# Mutating a minibinder against a DUF3368 domain-containing protein

The target is a DUF3368 domain-containing protein from Candidatus Woesearchaeota archaeon.

Target sequence: MEVLIADSSTIILLAKVTLLRTFAGEKNIVITRMVKAEVLKKKELEDAKIISALLQEKIITETQKKSEFQKLMDDFGIGAGEAETIASTYQERNIVATDDWRAIKACKTLGIKFITAIHCLIYLVKNGKLDKKMARAKLKTLEKYGRYDTEIIRDVKNIIEGEKNG

Starting binder sequence: MRSRELLKLLNKFLEIKNKEVRRRVVRILARAYKRYYGVPRSVEEIVERFMELDPEDLRRAMYIFLIRAAEKEDLKEFIEIVKEVNQ

Predicted complex (target, then binder):
């Protein structure tokens, strides 16, 4: 099972669209210490409750490995959670899960593989873990909470409609 | 050499189409990247990733690792390669 190291932007989106548990059954999802602190800051929020429950159940996990990340913050203008997430890939060839445009730019510059919440949705549809009706509903929710170009949303709709739903 | 002069050399390098020259410079970049961030991956592994960068991403990586972060030896090697190609 591939390991995804996710920052706050993607974890929160997946929680908000209620795909985090389903996707964690397909991929090993890991977060860093700073990301855990960020996503659980406001414990009353529904996404924070979902994330907290999944951590308690050990369905998603927190890495204890430490990596220096201050230089990444300075070089790319990204937050501590994003920088720590990217730096954690230095020890292992993990894929970064991020929806932050500055973190995406950093990954591109550093030659680090990354995915977004929309990639997670597409993965679930293509692997038969989410039917077309549910995929359409989740995409509308992602569109509401995310910052996705109209062209990206159109392309994803075409992908969903082209899948064989059994 | 001043930062403005180094930026001119960077721009000149990015116009070079020779893959062997590009790989030599990218190897300098990969060594600097590995040293600067403490990346445990081999230099050759990093080179393969950096050879795949589009021009905009390569320019950004060069600026960070070669212009801002490089050791004196890396800068001298970069300058030598770019001047050699222009002969």
């Amino acid at each position: 099972m591939e390991v995804l190291i996710a920052d706050s932007s993607t974890i929160i989106l997946l929680a908000k669209v209620t795909l985090l548990r389903t996707f964690a059954g397909e991929k090993n999802i890991v977060i860093t210490r700073m990301v855990k602190a960020e996503v659980l800051k406001k414990k009353e929020l529904e996404d924070a409750k979902i994330i907290s429950a999944l951590l308690q159940e050990k369905i998603i996990t927190e890495t204890q490995k430490k990596s220096e990340f201050q230089k990444l913050m300075d070089d790319f203008g990204i937050g501590a959670g994003e920088a720590e997430t990217i730096a954690s890939t230095y020890q292992e060839r993990n894929i970064v899960a991020t929806d932050d445009w500055r973190a995406i730019k950093a990954c591109k510059t550093l030659g680090i593989k990354f995915i977004t919440a929309i990639h997670c949705l597409i993965y679930l549809v293509k692997n038969g873990k989410l039917d077309k009706k549910m995929a359409r509903a989740k995409l509308k929710t992602l569109e509401k909470y995310g910052r996705y170009d109209t062209e990206i949303i159109r392309d994803v709709k075409n992908i969903i409609e082209g899948e064989k739903n059994g | 050499m001043r930062s403005r002069e180094l930026l001119k050399l960077l721009n000149k390098f990015l116009e070079i189409k020779n893959k062997e020259v590009r790989r030599r410079v990218v190897r300098i970049l990969a060594r600097a990247y590995k040293r600067y961030y403490g990346v445990p991956r081999s230099v050759e592994e990093i080179v393969e990733r950096f050879m795949e960068l589009d021009p905009e991403d390569l320019r950004r990586a060069m600026y960070i690792f070669l212009i801002r972060a490089a050791e004196k030896e890396d800068l001298k090697e970069f300058i030598e390669i770019v001047k050699e190609v222009n002969q």

All structures and outcomes here are computed rather than measured, with each mutation's effect inferred from how a prediction model rates the interface.

## Step 1: Leu53→Phe

Q: Leu53, in a loop of the starting binder, grazes the target's Lys108, Thr109 and Gly111. What does a larger, aromatic phenylalanine do?

A: The modelled interaction gets weaker, so the starting binder remains the working design. The variant cannot be placed reliably, leaving no contacts to explain the result.

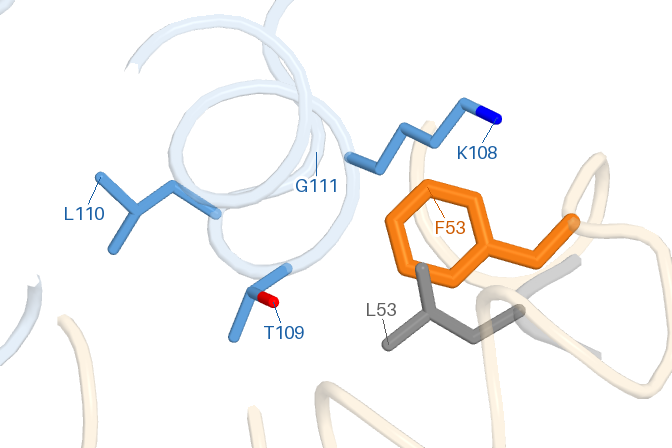
Leu53→Phe near target Lys108, Thr109, Leu110 and Gly111, with the old side chain gray, the new one orange and target residues blue. Throughout, dashed lines are the polar contacts of just the one model drawn; a bond that most other predictions lack is treated as absent in the text.

## Step 2: Arg49→Glu

Q: Arg49, in binder helix 3, rests against target Gly111 and hydrogen-bonds to its backbone. What follows from reversing its charge?

A: Predicted strength stays about the same, and the mutation is not kept. Glu49 lies against target Arg93 and forms a salt bridge with it. Meanwhile, binder Glu45 loses its own bridge to Arg93, and binder Arg41 loses a hydrogen bond to the target's Thr89 backbone. The gains and losses probably cancel.

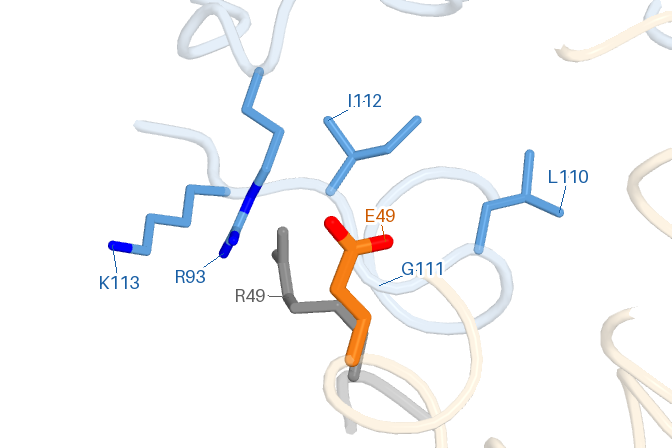
Arg49→Glu with target Arg93 and Leu110 through Lys113.

## Step 3: Tyr36→Leu

Q: Tyr36, in binder helix 2, lies along target Lys71, bonds to it through its own backbone, and hydrogen-bonds to target Asp75. How does leucine compare?

A: The modelled interaction becomes much weaker, with no dependable binding geometry. A purely hydrophobic side chain may be a poor neighbour for these two charged residues. Tyr36 stays.

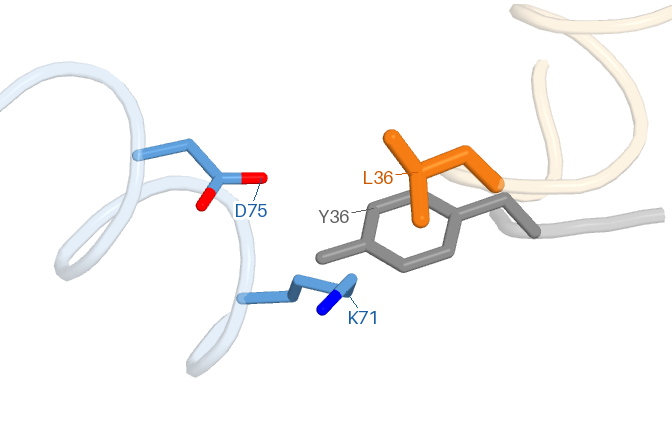
Tyr36→Leu beside target Lys71 and Asp75.

## Step 4: Ile64→Ser

Q: Ile64, in binder helix 4, sits against target Phe76. What happens with a small, polar serine?

A: Serine greatly weakens the modelled interaction and is dropped. The binder's placement becomes uncertain, plausibly because serine offers the aromatic ring so little hydrophobic surface.

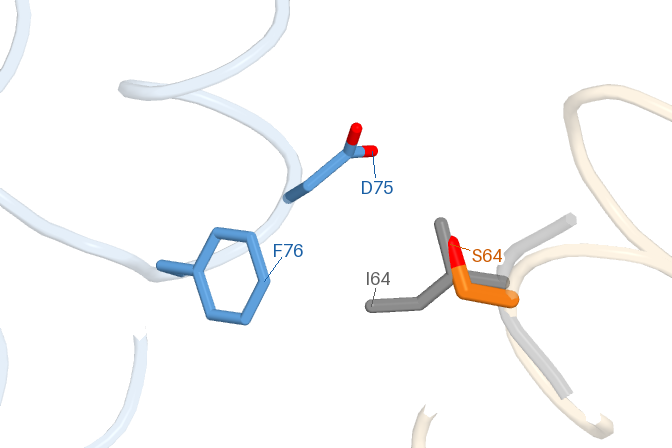
Ile64→Ser near target Asp75 and Phe76, with the variant superimposed on the earlier design's pose.

## Step 5: Phe65→Val

Q: Phe65, also in binder helix 4, contacts target Leu110. What is the effect of valine, still hydrophobic but smaller?

A: The result is a weaker modelled interaction, and Phe65 is retained. No trustworthy arrangement emerges, but valine may fall short of Leu110, and its branching near the backbone is less suited to a helix.

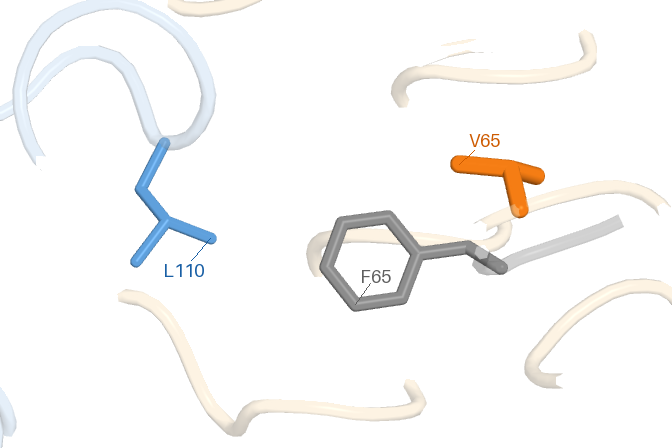
Phe65→Val next to target Leu110.

## Step 6: Ala61→Tyr

Q: Ala61, in binder helix 4, makes only light contact with target Thr109. How does tyrosine fare there?

A: The modelled interaction is far weaker, so alanine stays. The model settles on no clear complex. Position 61 shares a helical face with binder Ile64 and Phe65, where a large ring probably lacks room.

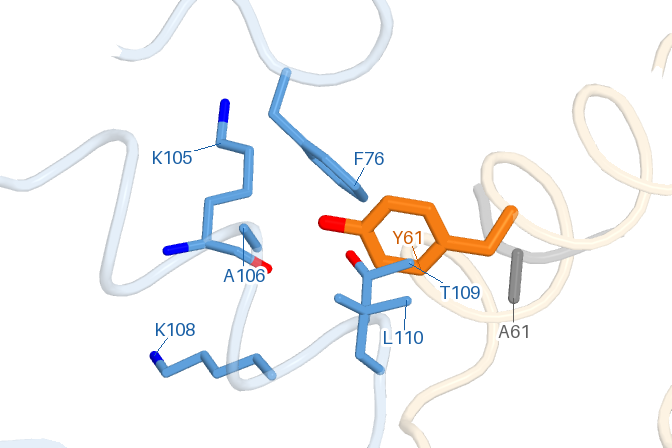
Ala61→Tyr overlaid on the earlier design's pose, among target residues including Phe76, Lys105, Thr109 and Leu110.

## Step 7: Ile64→Val

Q: Binder Ile64 meets target Phe76, and valine is the same kind of side chain with one carbon fewer. Does the difference matter?

A: It does: the modelled interaction weakens, though less than with serine, and Ile64 remains. The pose is again unreliable, but the two mutations together suggest that both hydrophobicity and reach count here.

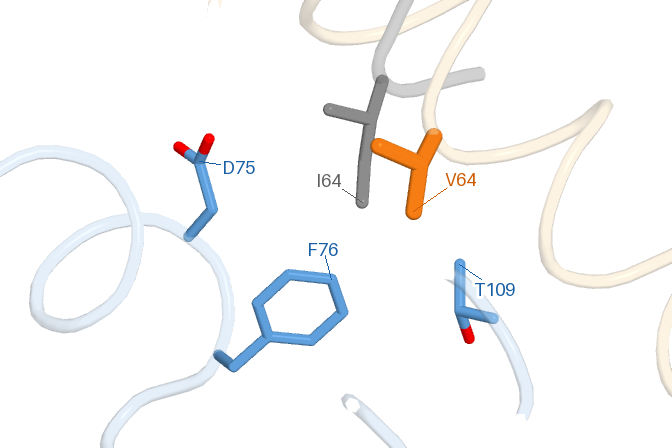
Ile64→Val with target Asp75, Phe76 and Thr109.

## Step 8: Tyr36→Pro

Q: What happens when proline replaces binder Tyr36, the helix 2 partner of target Lys71 and Asp75?

A: A much weaker modelled interaction results, and the working design is unchanged. There is no credible pose to inspect. Like leucine, proline brings no polar side chain, and lacking a backbone NH it may also disturb the helix.

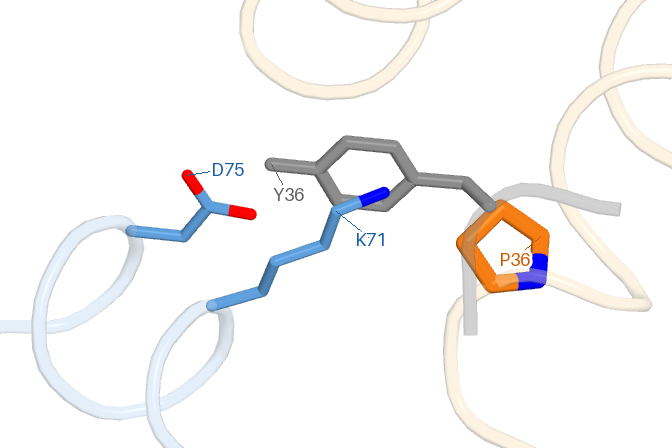
Tyr36→Pro beside target Lys71 and Asp75.

## Step 9: Ala61→Pro

Q: Binder Ala61 just brushes target Thr109. What does the compact ring of proline do in its place?

A: The modelled interaction weakens sharply, and the mutation is discarded. The docking is too uncertain to read, but proline probably distorts helix 4. Taken with the tyrosine result, this suggests a need for a small, helix-friendly residue.

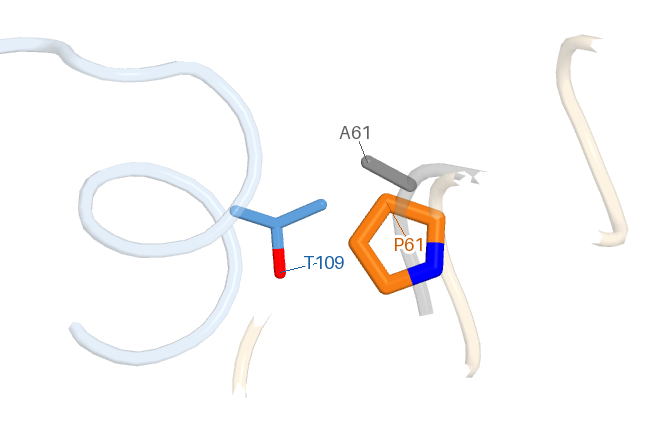
Ala61→Pro next to target Thr109.

## Step 10: Tyr36→Asp

Q: Binder Tyr36 touches both the positive Lys71 and the negative Asp75 of the target. How does a short, acidic aspartate compare?

A: The modelled interaction is essentially unchanged, and the working design keeps tyrosine. Asp36 still touches Lys71 but makes neither of the old hydrogen bonds. Binder Tyr37 gains contact with target Leu110, and binder Ile64 with target Asp75, while binder Arg49 loses its bond to target Gly111.

The ring is therefore dispensable. Since leucine and proline fare so poorly, polarity may be what matters, with aspartate's charge complementing Lys71.

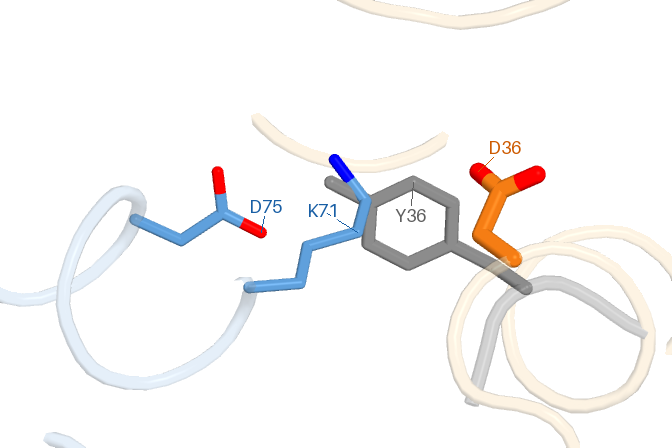
Tyr36→Asp beside target Lys71 and Asp75.

## Step 11: Pro40→Ala

Q: Pro40, in the loop between binder helices 2 and 3, leans on target Tyr90 and Gln91. What does alanine change?

A: The modelled interaction gets much stronger, and Pro40→Ala enters the working design. Ala40 keeps the Gln91 contact and forms a backbone-to-backbone hydrogen bond with Tyr90. Alanine has the backbone NH that proline lacks, which likely permits this bond.

Elsewhere in the binder, the Gly38 backbone bonds to target Gln91, Tyr33 bonds to the backbone of target Leu110, and Tyr37 reaches that same leucine. These gains apparently outweigh losing binder Arg41's bond to target Thr89 and the packing of binder Asp57 and Arg60 against target Lys108 and Lys105, respectively.

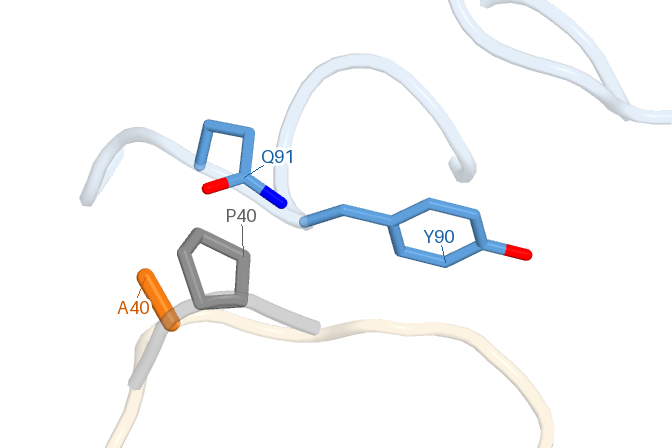
Pro40→Ala with target Tyr90 and Gln91.

## Step 12: Phe50→Tyr

Q: In the working design, Phe50 of helix 3 skims target Thr109 and Leu110. What does adding a hydroxyl do?

A: It makes the modelled interaction weaker, so Phe50 stays. Tyr50 presses against both residues and hydrogen-bonds to the Thr109 backbone. Despite some other new contacts, binder Tyr33, Tyr36 and Gly38 lose their hydrogen bonds to target Leu110, Asp75 and Gln91, respectively. Accommodating the hydroxyl may shift the binder at their expense.

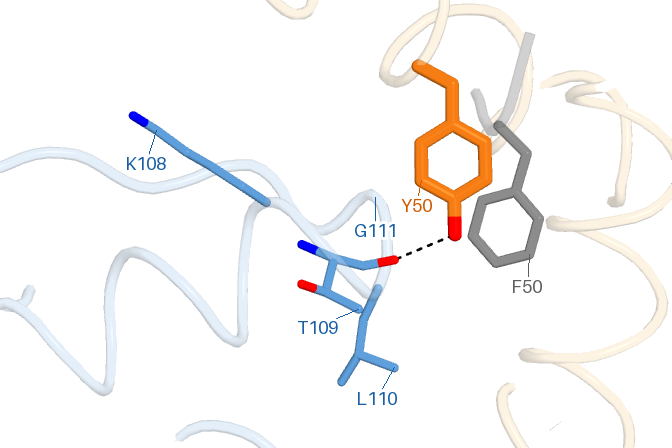
Phe50→Tyr near target Lys108 through Gly111.

## Step 13: Arg49→Gln

Q: Binder Arg49 touches target Gly111 and bonds to its backbone. How does neutral glutamine do?

A: The modelled interaction strengthens, and Arg49→Gln joins Pro40→Ala in the working design. Gln49 makes the same contacts, so they do not explain the gain. One possibility is that glutamine removes a positive charge near target Arg93 while keeping the Gly111 bond, which glutamate gives up in the starting background.

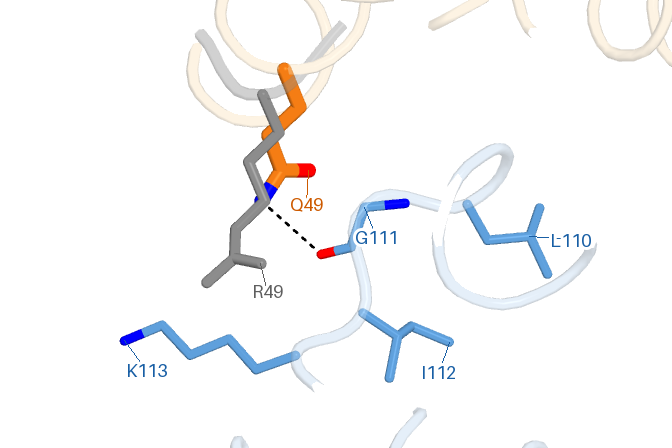
Arg49→Gln near target Leu110 through Lys113.

## Step 14: Tyr33→Ile

Q: Tyr33, in binder helix 2, lies against target Leu110 and now hydrogen-bonds to its backbone. What comes of switching to isoleucine?

A: The modelled interaction turns far weaker, and tyrosine is retained. Ile33 still touches Leu110, but its side chain cannot hydrogen-bond. Some packing appears elsewhere, while binder Tyr36, Gly38 and Arg41 lose bonds to target Asp75, Gln91 and Leu110, respectively. Tyrosine's reach and hydroxyl probably help align this wider network.

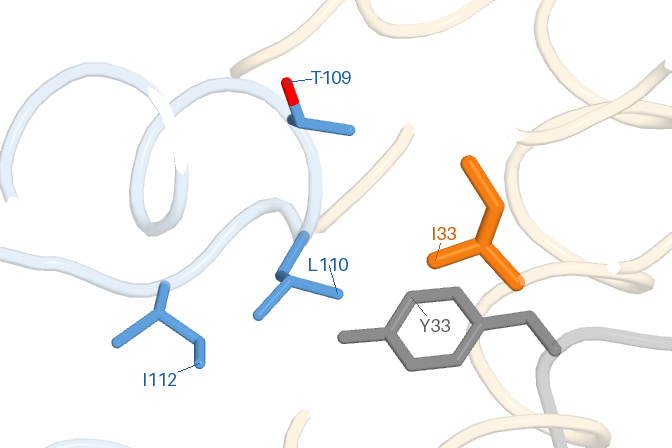
Tyr33→Ile with target Thr109, Leu110 and Ile112.

## Step 15: Val39→Met

Q: Val39, in the binder loop beside Ala40, rests on target Tyr90. What does a longer, more flexible methionine do?

A: Methionine leaves the modelled interaction much weaker and is not adopted. Met39 still meets Tyr90, while binder Gln49 loses its bond to the target's Gly111 backbone. These contacts hardly explain so large an effect, though the extra length may displace the loop.

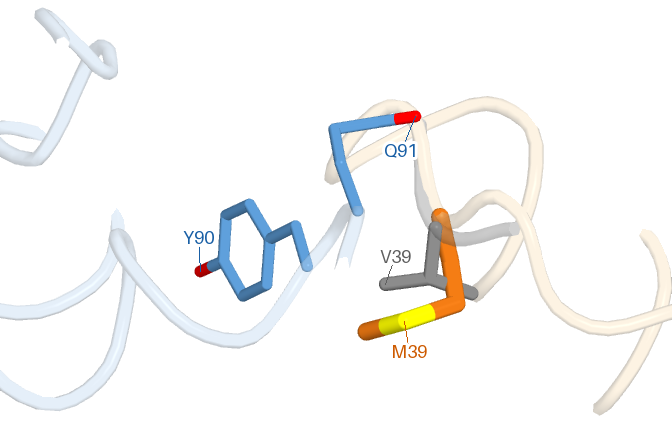
Val39→Met beside target Tyr90 and Gln91.

## Step 16: Phe50→Tyr

Q: With Gln49 in the working design, binder Phe50 has only a glancing contact with target Thr109. How does tyrosine fare in this setting?

A: Here the modelled interaction gets much weaker, and Phe50 stays. Tyr50 contacts target Leu110 and Gly111 without a hydrogen bond, and binder Asp57 regains target Lys108. Binder Arg41 loses its bond to Gly111, while binder Arg60 and Phe65 come away from target Phe76 and Leu110, respectively. Again, the hydroxyl seems to cost contacts elsewhere.

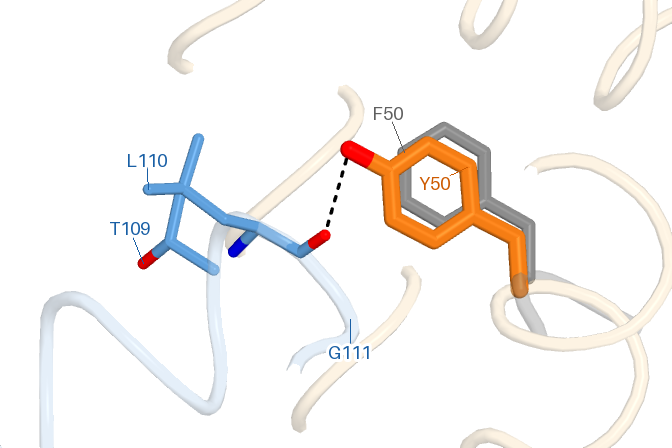
Phe50→Tyr near target Thr109, Leu110 and Gly111, with the old binder superimposed on the new pose.

## The resulting design: Pro40→Ala and Arg49→Gln

The best design carries these two mutations. Its interface is confidently predicted, and its modelled interaction is much stronger than the starting binder's.

Final binder sequence: MRSRELLKLLNKFLEIKNKEVRRRVVRILARAYKRYYGVARSVEEIVEQFMELDPEDLRRAMYIFLIRAAEKEDLKEFIEIVKEVNQ

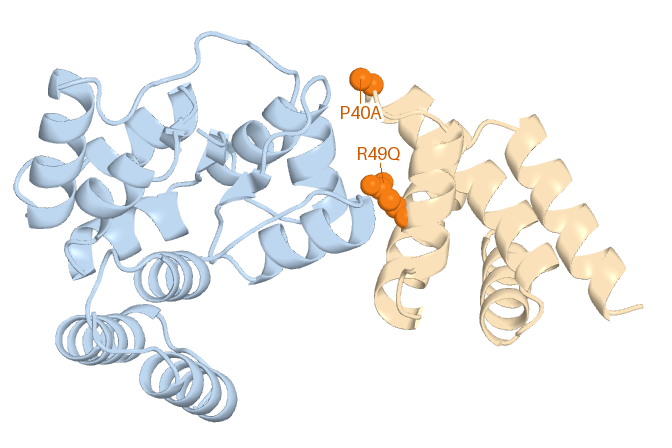
The whole final complex, with the target pale blue, the binder pale orange and the mutated side chains, Ala40 and Gln49, as orange spheres.

## What this target wants from a binder

The predictions favor substantial hydrophobic side chains against target Phe76 and Leu110, supplied by binder Ile64 and Phe65, with a small, helix-friendly Ala61 alongside. They also favor hydrogen bonds to the target's backbone: from binder Tyr33 to Leu110, from the Ala40 backbone to Tyr90, and from neutral Gln49 to Gly111.

Binder position 36 appears to need polarity beside target Lys71 and Asp75, with tyrosine or aspartate serving. Binder Tyr37 and Arg60 make broad contacts, and binder Glu45, Glu56 and Arg68 form salt bridges with target Arg93, Lys105 and Asp75, respectively, though no step tests these positions.

The predictions argue against proline at binder positions 36, 40 and 61, leucine at 36, isoleucine at 33, smaller side chains at 64 and 65, and the bulkier replacements tried at 39, 50, 53 and 61. They tend to favor a new contact when the surrounding hydrogen bonds largely survive it.